# Design review: an antibody Fv against ribonuclease P protein component 2

The target is archaeal ribonuclease P protein component 2: MKPMLPTLKEKKRYIVFEIISDEKISSILAKKTISDDCLKFLGELGVSRSGLMIISDQFKDNIGIVKANNKYVDEVKTALSLIKKIDNKKVIVNTIGVSGTLKKAKIKFIEKMEAK

The starting Fv, numbered sequentially along each chain: VH: EVQLQQSGPELVQPGASVKISCKTSGYRANRYRMHWVKQSHGKSLEWIGGISPRTDETSYKQSFKDKATLTVDKSSSTAYMELNSLTSEDSAVYYCATSSLSYWGQGTLVTVSA VL: DILLTQSPAILSVSPGERVSFSCRASQSVRYNLHWFQQRINGSPRLLIEYALERASGIPSRFSGSGSGTDFTLTINSVESEDIADYYCQQDYTTVHTFGSGTKLEIK

Predicted structure:
Amino acid sequence: MKPMLPTLKEKKRYIVFEIISDEKISSILAKKTISDDCLKFLGELGVSRSGLMIISDQFKDNIGIVKANNKYVDEVKTALSLIKKIDNKKVIVNTIGVSGTLKKAKIKFIEKMEAK
Amino acid sequence: EVQLQQSGPELVQPGASVKISCKTSGYRANRYRMHWVKQSHGKSLEWIGGISPRTDETSYKQSFKDKATLTVDKSSSTAYMELNSLTSEDSAVYYCATSSLSYWGQGTLVTVSA
Amino acid sequence: DILLTQSPAILSVSPGERVSFSCRASQSVRYNLHWFQQRINGSPRLLIEYALERASGIPSRFSGSGSGTDFTLTINSVESEDIADYYCQQDYTTVHTFGSGTKLEIK
């Protein structure tokens, strides 16, 4: 495989989101709904171009992380915000923050979970 | 860690009312719906209803709609269930539970004397 | 209301045996089926959430399977501390329901 030139390398962003709901949502159901709804909202091409990937092992207490190309962050945030229900439960999906590394995203996630 | 501490046992007369408290402590514990569950001696668990601490929205099993009233005091992180017009059939252990029933209180025994 | 039917009412097994608990819903609850253990004089304890996911701190001998209307809780090697009542519960609809329970006995 040819090494990728630096100017062609896609930069990744980590989008931290929260599912606002009266109930704790399973990681399996959240992942499935996000995948399905983002495909509906962005289309096959949009999902492919964004490189959208749910970081499923980081989903806990309705807070999770998705990875996407930096050029498509706003589109992915919009797609997430359009999710209105998960498993027959009304939800609001809100973006907490965006970072350039998973480590920074986890720090923001951890800080959010420290509620006192 | 999340803890739910319920008020102590109640011995009450028929026709009276009782108000059970459920105080929540711990990380992120009071953001999810508080549920209340009845268990008569030697019998199964029965969902009574739930209340959102965010919106105060309540939902009840139909059979409890006129029996139980759920409230929440956000400033003290305490949920309440009031049972009215008590009869011997209301004698049971009552539980509160939250975070999709991941955390349960210790139970409150209500005994309605004859 | 969604009816949850648990069978059998009583399971009696020897230590080390594999046991399975059945829960059937009157209509699909997708994955919104949860399993609880209740020991004598204890509060219910969440074992399996969303049909498949073992709750924090639950030993690996416990597992869940199924979706829709048919669900199974399995203990692959029963221990004496597993003597308890086991309940399924659904939260797919606004009105939640519990099954009638299955009592596990050790012979």
């Amino acid at each position: 495989m040819k090494p990728m030139l630096p100017t062609l390398k896609e930069k990744k962003r980590y989008i931290v989101f929260e599912i606002i709901s009266d109930e704790k949502i399973s990681s399996i159901l959240a992942k499935k709904t996000i995948s399905d709804d983002c495909l509906k909202f962005l289309g096959e091409l949009g999902v492919s171009r964004s490189g959208l990937m749910i970081i499923s092992d980081q989903f806990k207490d309705n807070i999770g992380i998705v990875k996407a190309n930096n050029k498509y962050v706003d589109e992915v945030k919009t797609a997430l915000s359009l999710i209105k229900k998960i498993d027959n439960k009304k939800v609001i999906v809100n973006t907490i923050g965006v970072s350039g590394t998973l480590k920074k995203a986890k720090i923001k996630f951890i800080e959010k979970m420290e509620a006192k | 860690e999340v803890q739910l501490q319920q008020s102590g046992p109640e011995l009450v007369q028929p026709g009276a009312s009782v108000k059970i408290s459920c105080k929540t402590s711990g990380y992120r514990a009071n953001r999810y719906r508080m549920h209340w569950v009845k268990q008569s001696h030697g019998k199964s668990l029965e969902w009574i209803g739930g209340i959102s601490p965010r919106t105060d929205e309540t939902s009840y099993k139909q059979s409890f709609k006129d029996k139980a009233t759920l409230t929440v005091d956000k400033s003290s992180s305490t949920a309440y269930m009031e049972l009215n017009s008590l009869t011997s059939e209301d004698s049971a252990v009552y539980y509160c539970a939250t975070s999709s029933l991941s955390y349960w209180g210790q139970g409150t025994l209500v005994t309605v004397s004859a | 209301d969604i009816l949850l039917t648990q069978s059998p009412a009583i399971l009696s097994v020897s230590p080390g045996e594999r046991v399975s608990f059945s829960c059937r819903a009157s209509q699909s609850v997708r994955y919104n089926l949860h399993w609880f253990q209740q020991r004598i004089n204890g509060s219910p304890r969440l074992l399996i959430e969303y049909a498949l996911e073992r709750a924090s701190g639950i030993p690996s001998r416990f597992s869940g399977s199924g979706s829709g209307t048919d669900f199974t809780l399995t203990i692959n090697s029963v221990e004496s501390e597993d003597i308890a009542d086991y309940y399924c519960q659904q939260d797919y609809t606004t009105v939640h329901t519990f099954g009638s329970g299955t009592k596990l006995e050790i012979k």

All structures and outcomes here are predictions from a structural model, plausible but unconfirmed by measurement.

## The loops around target Asp22, Lys24 and Asp87

The first variant combines VH S100R with VL N32D, D91E and Y92F, and is a poorer predicted binder than the starting design. VH Arg100 keeps the serine's hydrogen bond to the backbone of target Lys24 and adds packing, while VL Phe92 nearly loses contact with target Asn88. VL Asp32 trades a hydrogen bond to target Asp87 for a salt bridge with target Lys89. Both new acids lie near target acids, VL Asp32 by Asp87 and VL Glu91 by Glu23, so repulsion may outweigh the gains.

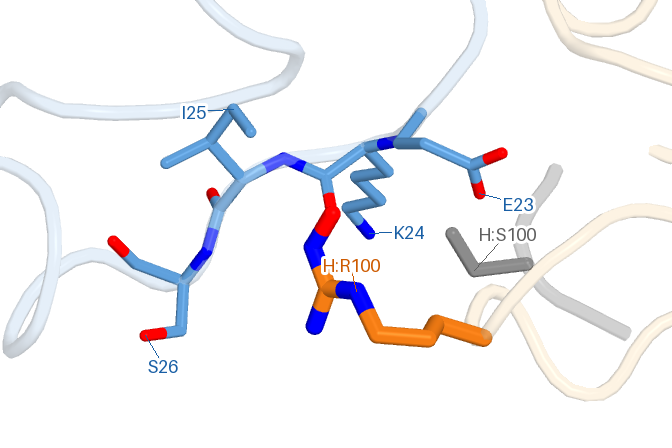
VH S100R beside target Glu23 to Ser26, with the old side chain gray, the new one orange and the target blue. Each close-up shows one of several predicted models, with close polar atoms joined by dashes; some don't hold up in repeat predictions, and the text doesn't count them.

VH S52R, in CDR-H2, is strongly disfavored by the calculation. The serine hydrogen-bonds to target Asp22, whereas the variant cannot be placed reliably on the target. Arginine has a suitable charge but probably lacks room, since VH Arg33 and Arg54 already engage that aspartate.

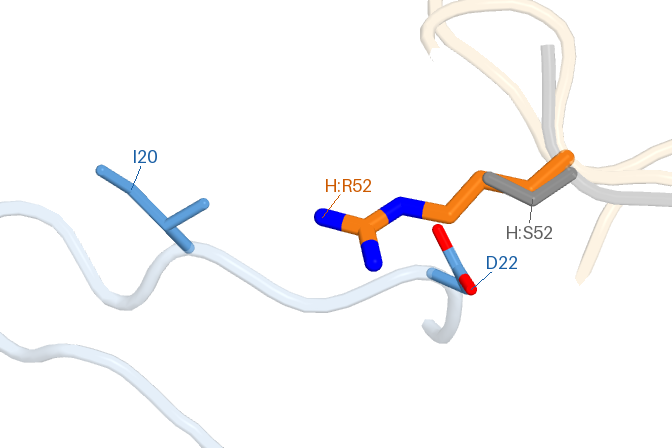
VH S52R, laid onto the earlier design's pose, near target Ile20 and Asp22.

VH S99A, in CDR-H3, is predicted to improve binding and is carried forward. The serine only grazes target Lys24, while alanine rests against it, suggesting that a small nonpolar group suits the lysine's hydrocarbon stem. The gain comes despite losing the hydrogen bond from VH His35 to target Glu23 and the packing of VL Tyr92 against target Asn88.

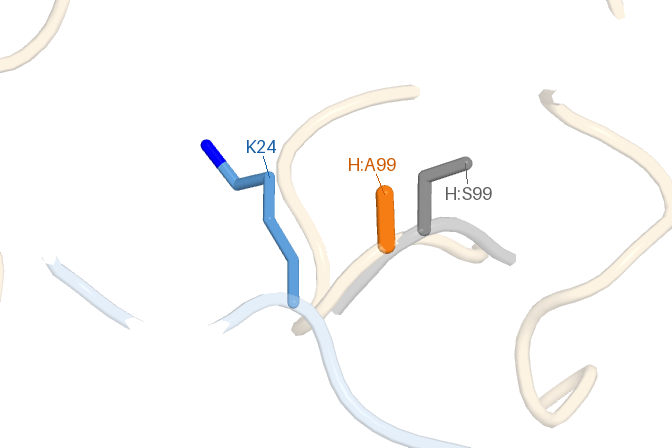
VH S99A beside target Lys24.

## CDR-H1 and the surface around target Glu18 and Asp61

VH Y27W, R28V and S102N with VL Y92W give a poorer predicted binder than the best design so far. VH Trp27 lies against target Asp61 instead of Met113 and Glu114. VH Val28 gives up the arginine's salt bridge with target Glu18 and its contact with Ile63, and VH Asn102 loses a hydrogen bond to target Lys24. These losses apparently outweigh the packing of VL Trp92 against target Asn88 and new hydrogen bonds to target Glu23.

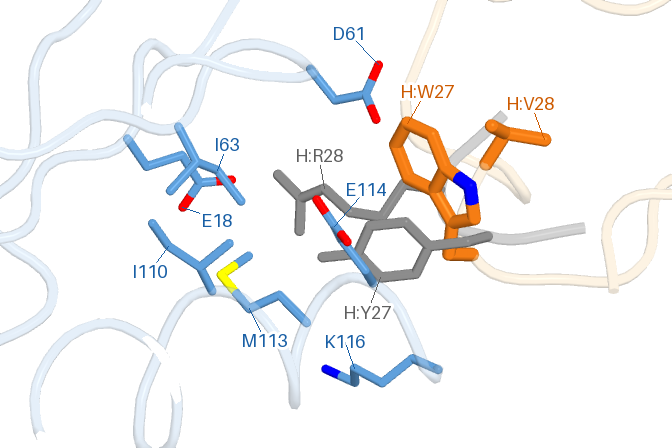
VH Y27W and R28V among target Glu18, Asp61, Ile63, Met113 and Glu114.

VH Y32N is predicted to impair binding severely. The tyrosine lies across target Asp22, Glu23, Lys24 and Asn62 and hydrogen-bonds to the backbone of target Asp61. With asparagine no dependable pose emerges, probably because a short amide cannot span that surface.

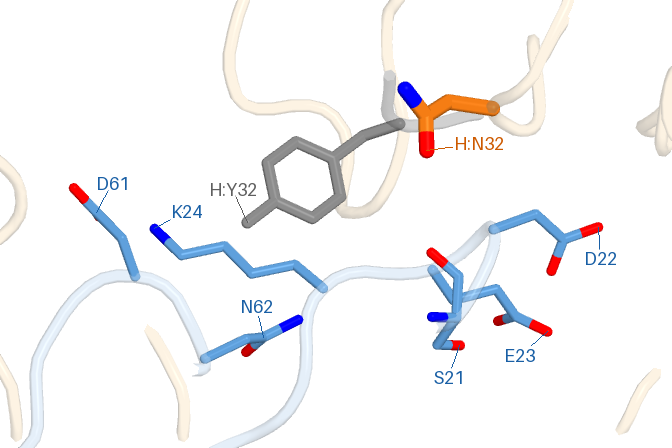
VH Y32N with target Ser21 to Lys24, Asp61 and Asn62.

Together, VH R28S, Y32R, R54I and A99F are disfavored by the calculation. VH Ser28 and Ile54 forfeit salt bridges with target Glu18 and Asp22, respectively. VH Arg32 forms its own bridge to target Glu18 but keeps little of the ring's packing, while VH Phe99 spreads over target Glu23, Lys24, Asp61 and Asn62. These replacements seem insufficient, though no single change can be blamed.

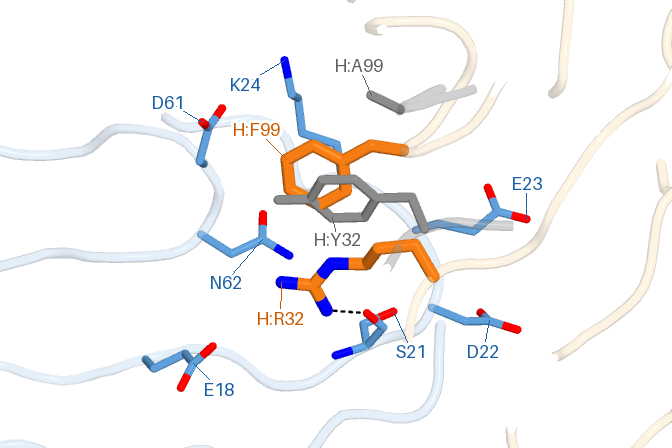
VH Y32R and A99F near target Glu18, Ser21 to Lys24, Asp61 and Asn62.

VH Y32F yields a better predicted binder and joins VH S99A in the best design so far. Without the hydroxyl, the hydrogen bond to the backbone of target Asp61 disappears, but the ring packs against target Glu23, Lys24, Asp61 and Asn62. Given the asparagine result, the ring appears to be what matters. Neighbors also adjust: VH Tyr27 now hydrogen-bonds to target Glu18, and VH Arg28 leaves that glutamate for the backbone of target Lys60.

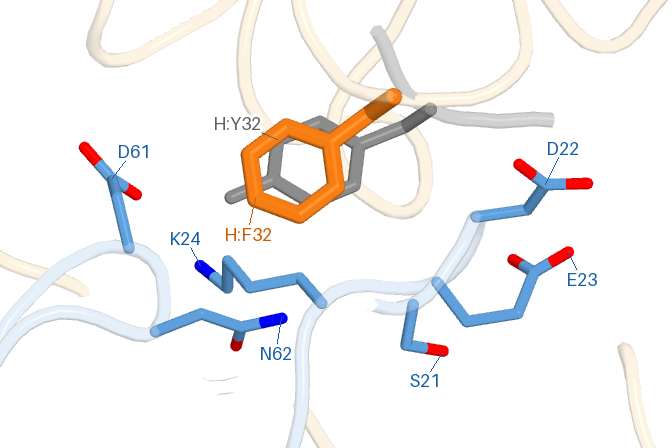
VH Y32F with target Ser21 to Lys24, Asp61 and Asn62.

## The VL loops, CDR-H3 and CDR-H1

VL N32Y, in CDR-L1, leaves predicted binding about the same, and the variant is not adopted. Where asparagine makes only glancing contact, tyrosine hydrogen-bonds to target Asp87 and lies against both it and target Lys89. VL Arg30 and Tyr31 gain contacts too, so the contacts alone do not explain the flat result.

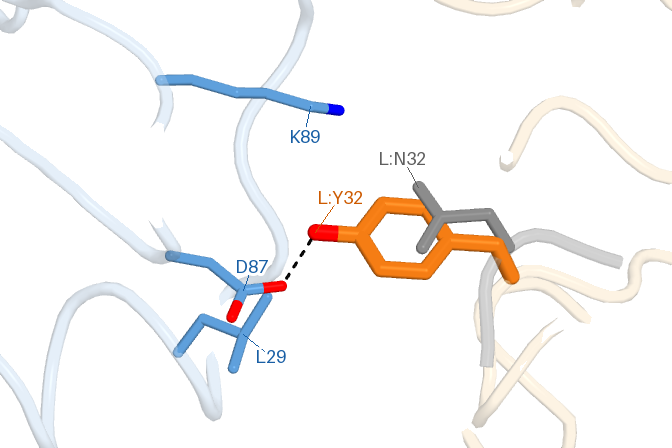
VL N32Y near target Leu29, Asp87 and Lys89.

Combining VH A99P and S100A with VL N32E and Y50T makes a far poorer predicted binder. VH Pro99 and Ala100 both touch target Lys24, but the hydrogen bonds to its backbone from VH Ser100 and VL Tyr50 are gone. VL Glu32 also brings negative charge close to target Asp87. Lost bonds and repulsion are both plausible causes, and this variant cannot separate them.

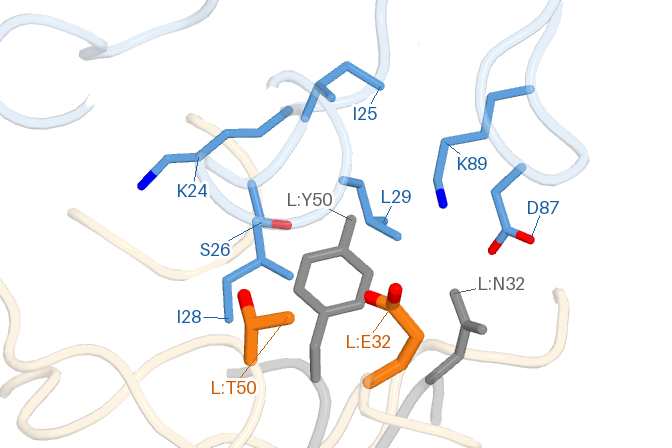
VL Y50T and N32E with target Lys24, Ser26, Ile28, Asp87 and Lys89.

VH G26N, Y27Q, S100D and Y103F are, as a set, heavily disfavored by the calculation. Beforehand, VH Tyr27, Ser100 and Tyr103 hydrogen-bond to target Glu18, the Lys24 backbone and Asp61, respectively, and VH Gly26 skims target Glu114. The variant has no trustworthy placement, so its contacts are unknown. Phenylalanine lacks the bonding hydroxyl, however, and an added aspartate may be unwelcome near target Glu23.

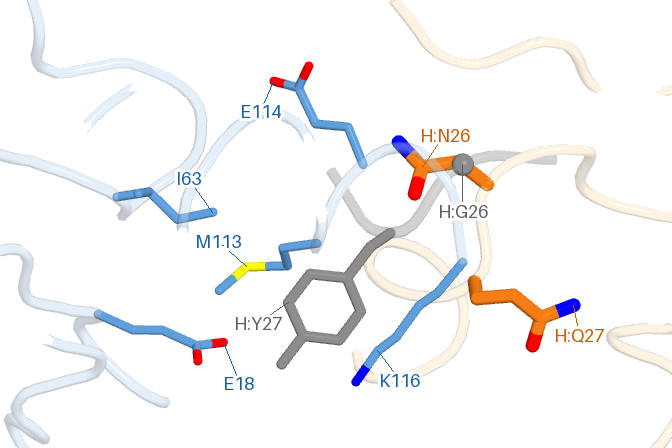
VH Y27Q and G26N, laid onto the earlier design's pose, near target Glu18, Ile63, Met113 and Glu114.

VH R28F, R31Y and S100P with VL Y50S are predicted to impair binding greatly. They remove the arginines that pair with target Glu114 and Glu18, along with the serine and tyrosine that hold the backbone of target Lys24. The model finds no convincing arrangement for the complex, perhaps because so many polar anchors go at once.

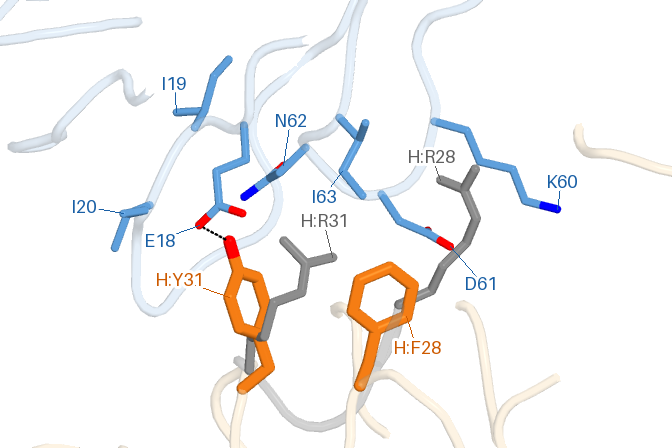
VH R31Y and R28F with target Glu18 to Ile20 and Lys60 to Ile63.

VL D91S, in CDR-L3, is neutral in the calculation, so the best design so far stands. Neither side chain holds a steady contact with the target. New hydrogen bonds from VH His35 and Ser100 to target Glu23 bring no evident benefit.

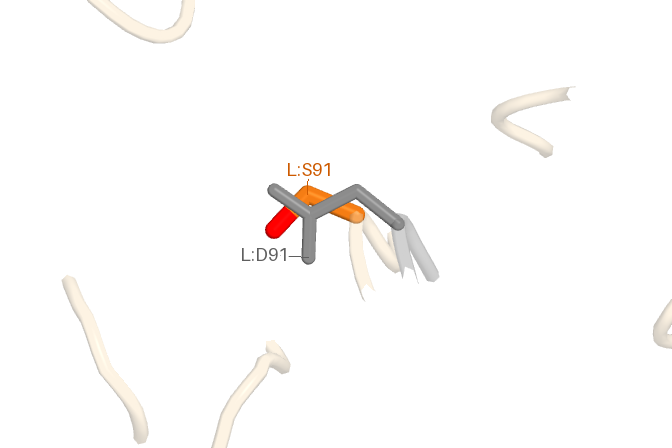
VL D91S, with no target residue close enough to draw.

VH S100T with VL Y31I, N32Y and D91S is favored by the calculation, and all four changes are carried forward. VH Thr100 preserves the hydrogen bond to the backbone of target Lys24 and, with an extra methyl group, also packs against that residue. VL Ile31 makes a hydrophobic contact with target Leu29, where the tyrosine had no stable partner. VL Tyr32 again engages target Asp87 and Lys89, VL Arg30 forms a salt bridge with that aspartate, and VL Ser91 remains without a steady contact. Because VL N32Y and D91S are each neutral alone, the gain probably comes from VH S100T, VL Y31I or the changes acting together.

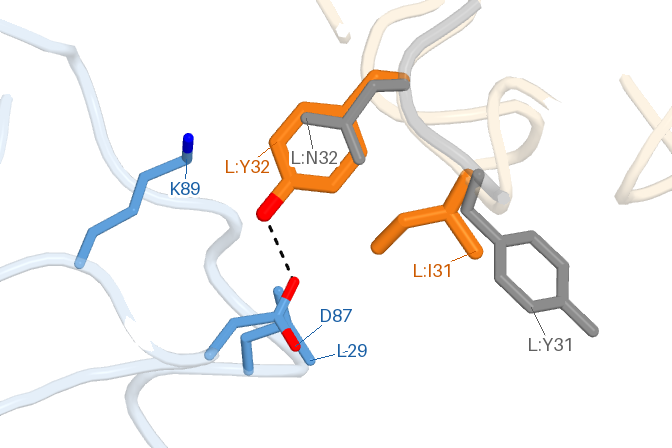
VL N32Y and Y31I beside target Leu29, Asp87 and Lys89.

## The edge of CDR-H2

VH T55S makes no appreciable difference to predicted binding and is not kept. Neither threonine nor serine touches the target consistently, so the methyl group seems dispensable.

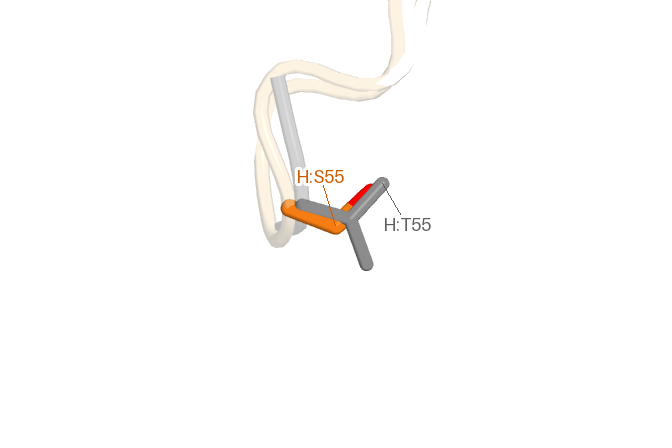
VH T55S, with no target residue near enough to show.

With VH E57D, predicted binding is essentially unchanged, and glutamate stays. The change shortens the side chain while keeping its charge, and neither length makes a lasting target contact.

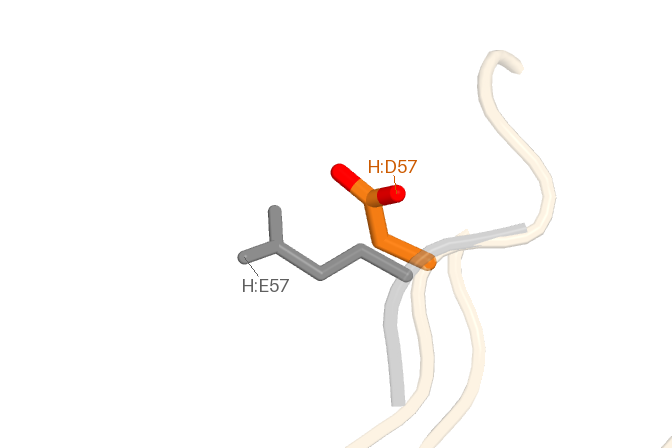
VH E57D, with no target residue within drawing range.

## CDR-L2 and the adjoining framework

VL S56A is neither favored nor disfavored by the calculation and is set aside. The serine just brushes target Lys60, and alanine loses that apparently minor contact.

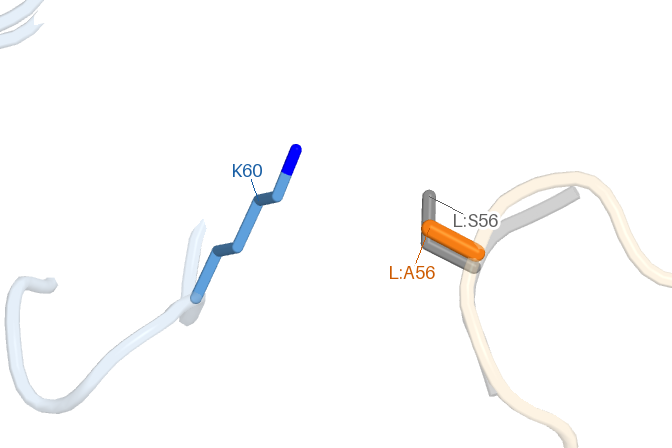
VL S56A near target Lys60.

The framework change VL E49D gives a comparable predicted binder and is not retained. Both acids form a salt bridge with target Lys24, which suggests that the pairing tolerates either length.

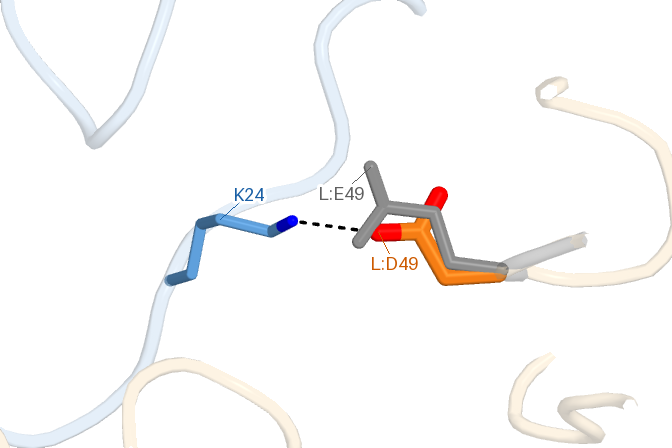
VL E49D beside target Lys24.

VL S56D has little effect on predicted binding, so serine remains. The aspartate gains a salt bridge with target Lys60, while VH Thr100 loses its packing against target Lys24. The two may cancel, or a bridge at the rim may simply be worth little.

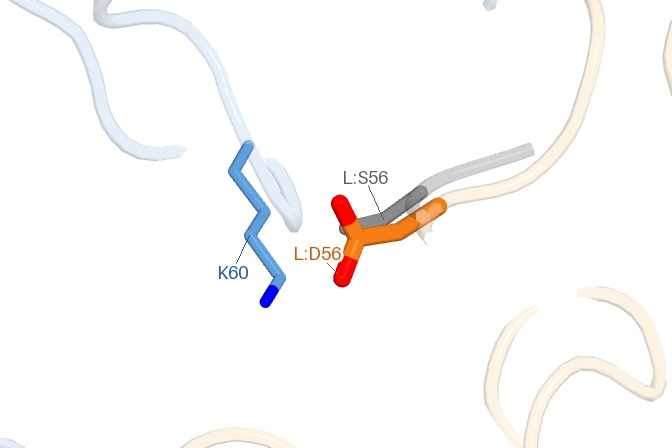
VL S56D near target Lys60.

## The whole interface

The best design overall carries VH Y32F, S99A and S100T with VL Y31I, N32Y and D91S. It is a far better predicted binder than the starting design, and its interface is modelled with confidence.

Its sequence is: VH: EVQLQQSGPELVQPGASVKISCKTSGYRANRFRMHWVKQSHGKSLEWIGGISPRTDETSYKQSFKDKATLTVDKSSSTAYMELNSLTSEDSAVYYCATATLSYWGQGTLVTVSA VL: DILLTQSPAILSVSPGERVSFSCRASQSVRIYLHWFQQRINGSPRLLIEYALERASGIPSRFSGSGSGTDFTLTINSVESEDIADYYCQQSYTTVHTFGSGTKLEIK

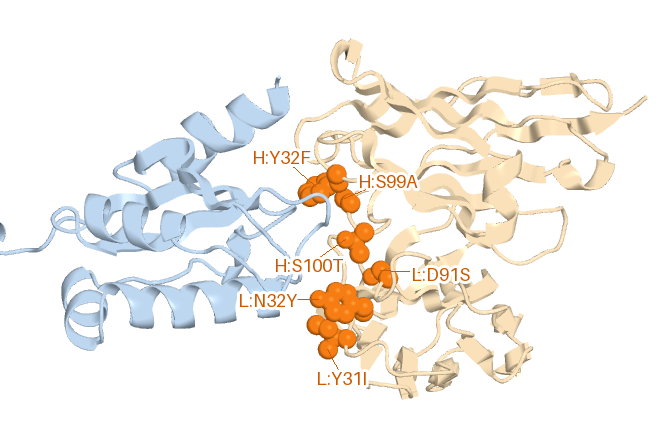
The final complex, with the target pale blue, the binder pale orange and the side chains that differ from the start as orange spheres.

The predictions favor a binder that closely surrounds the target loop from Asp22 to Lys24. The clearest evidence, from single changes, supports an aromatic ring at VH 32, with phenylalanine preferred to tyrosine, alanine over serine at VH 99, and serine over arginine at VH 52. In the final model, VH Arg33 and Arg54 pair with the loop's acids, VH Thr100 and VL Tyr50 hydrogen-bond to its backbone, and an acid at VL 49 meets its lysine.

On one flank, the favored design keeps VH Tyr27, Arg28, Arg31 and Tyr103 as hydrogen-bond donors and positive charges facing target Glu18, Asp61 and Glu114. On the other, it places hydrophobic VL Ile31 against target Leu29, and VL Arg30 and Tyr32 against target Asp87. These preferences are less certain, resting on modelled contacts and combined changes.

The predictions argue against a short polar residue at VH 32 or a bulky one at VH 52. More tentatively, they discourage acids at VL 32, removing the VH arginines that meet target acids, and giving up the hydrogen bonds to the backbone of target Lys24. The small changes tried at VH 55, VH 57 and VL 56 offer no predicted gain.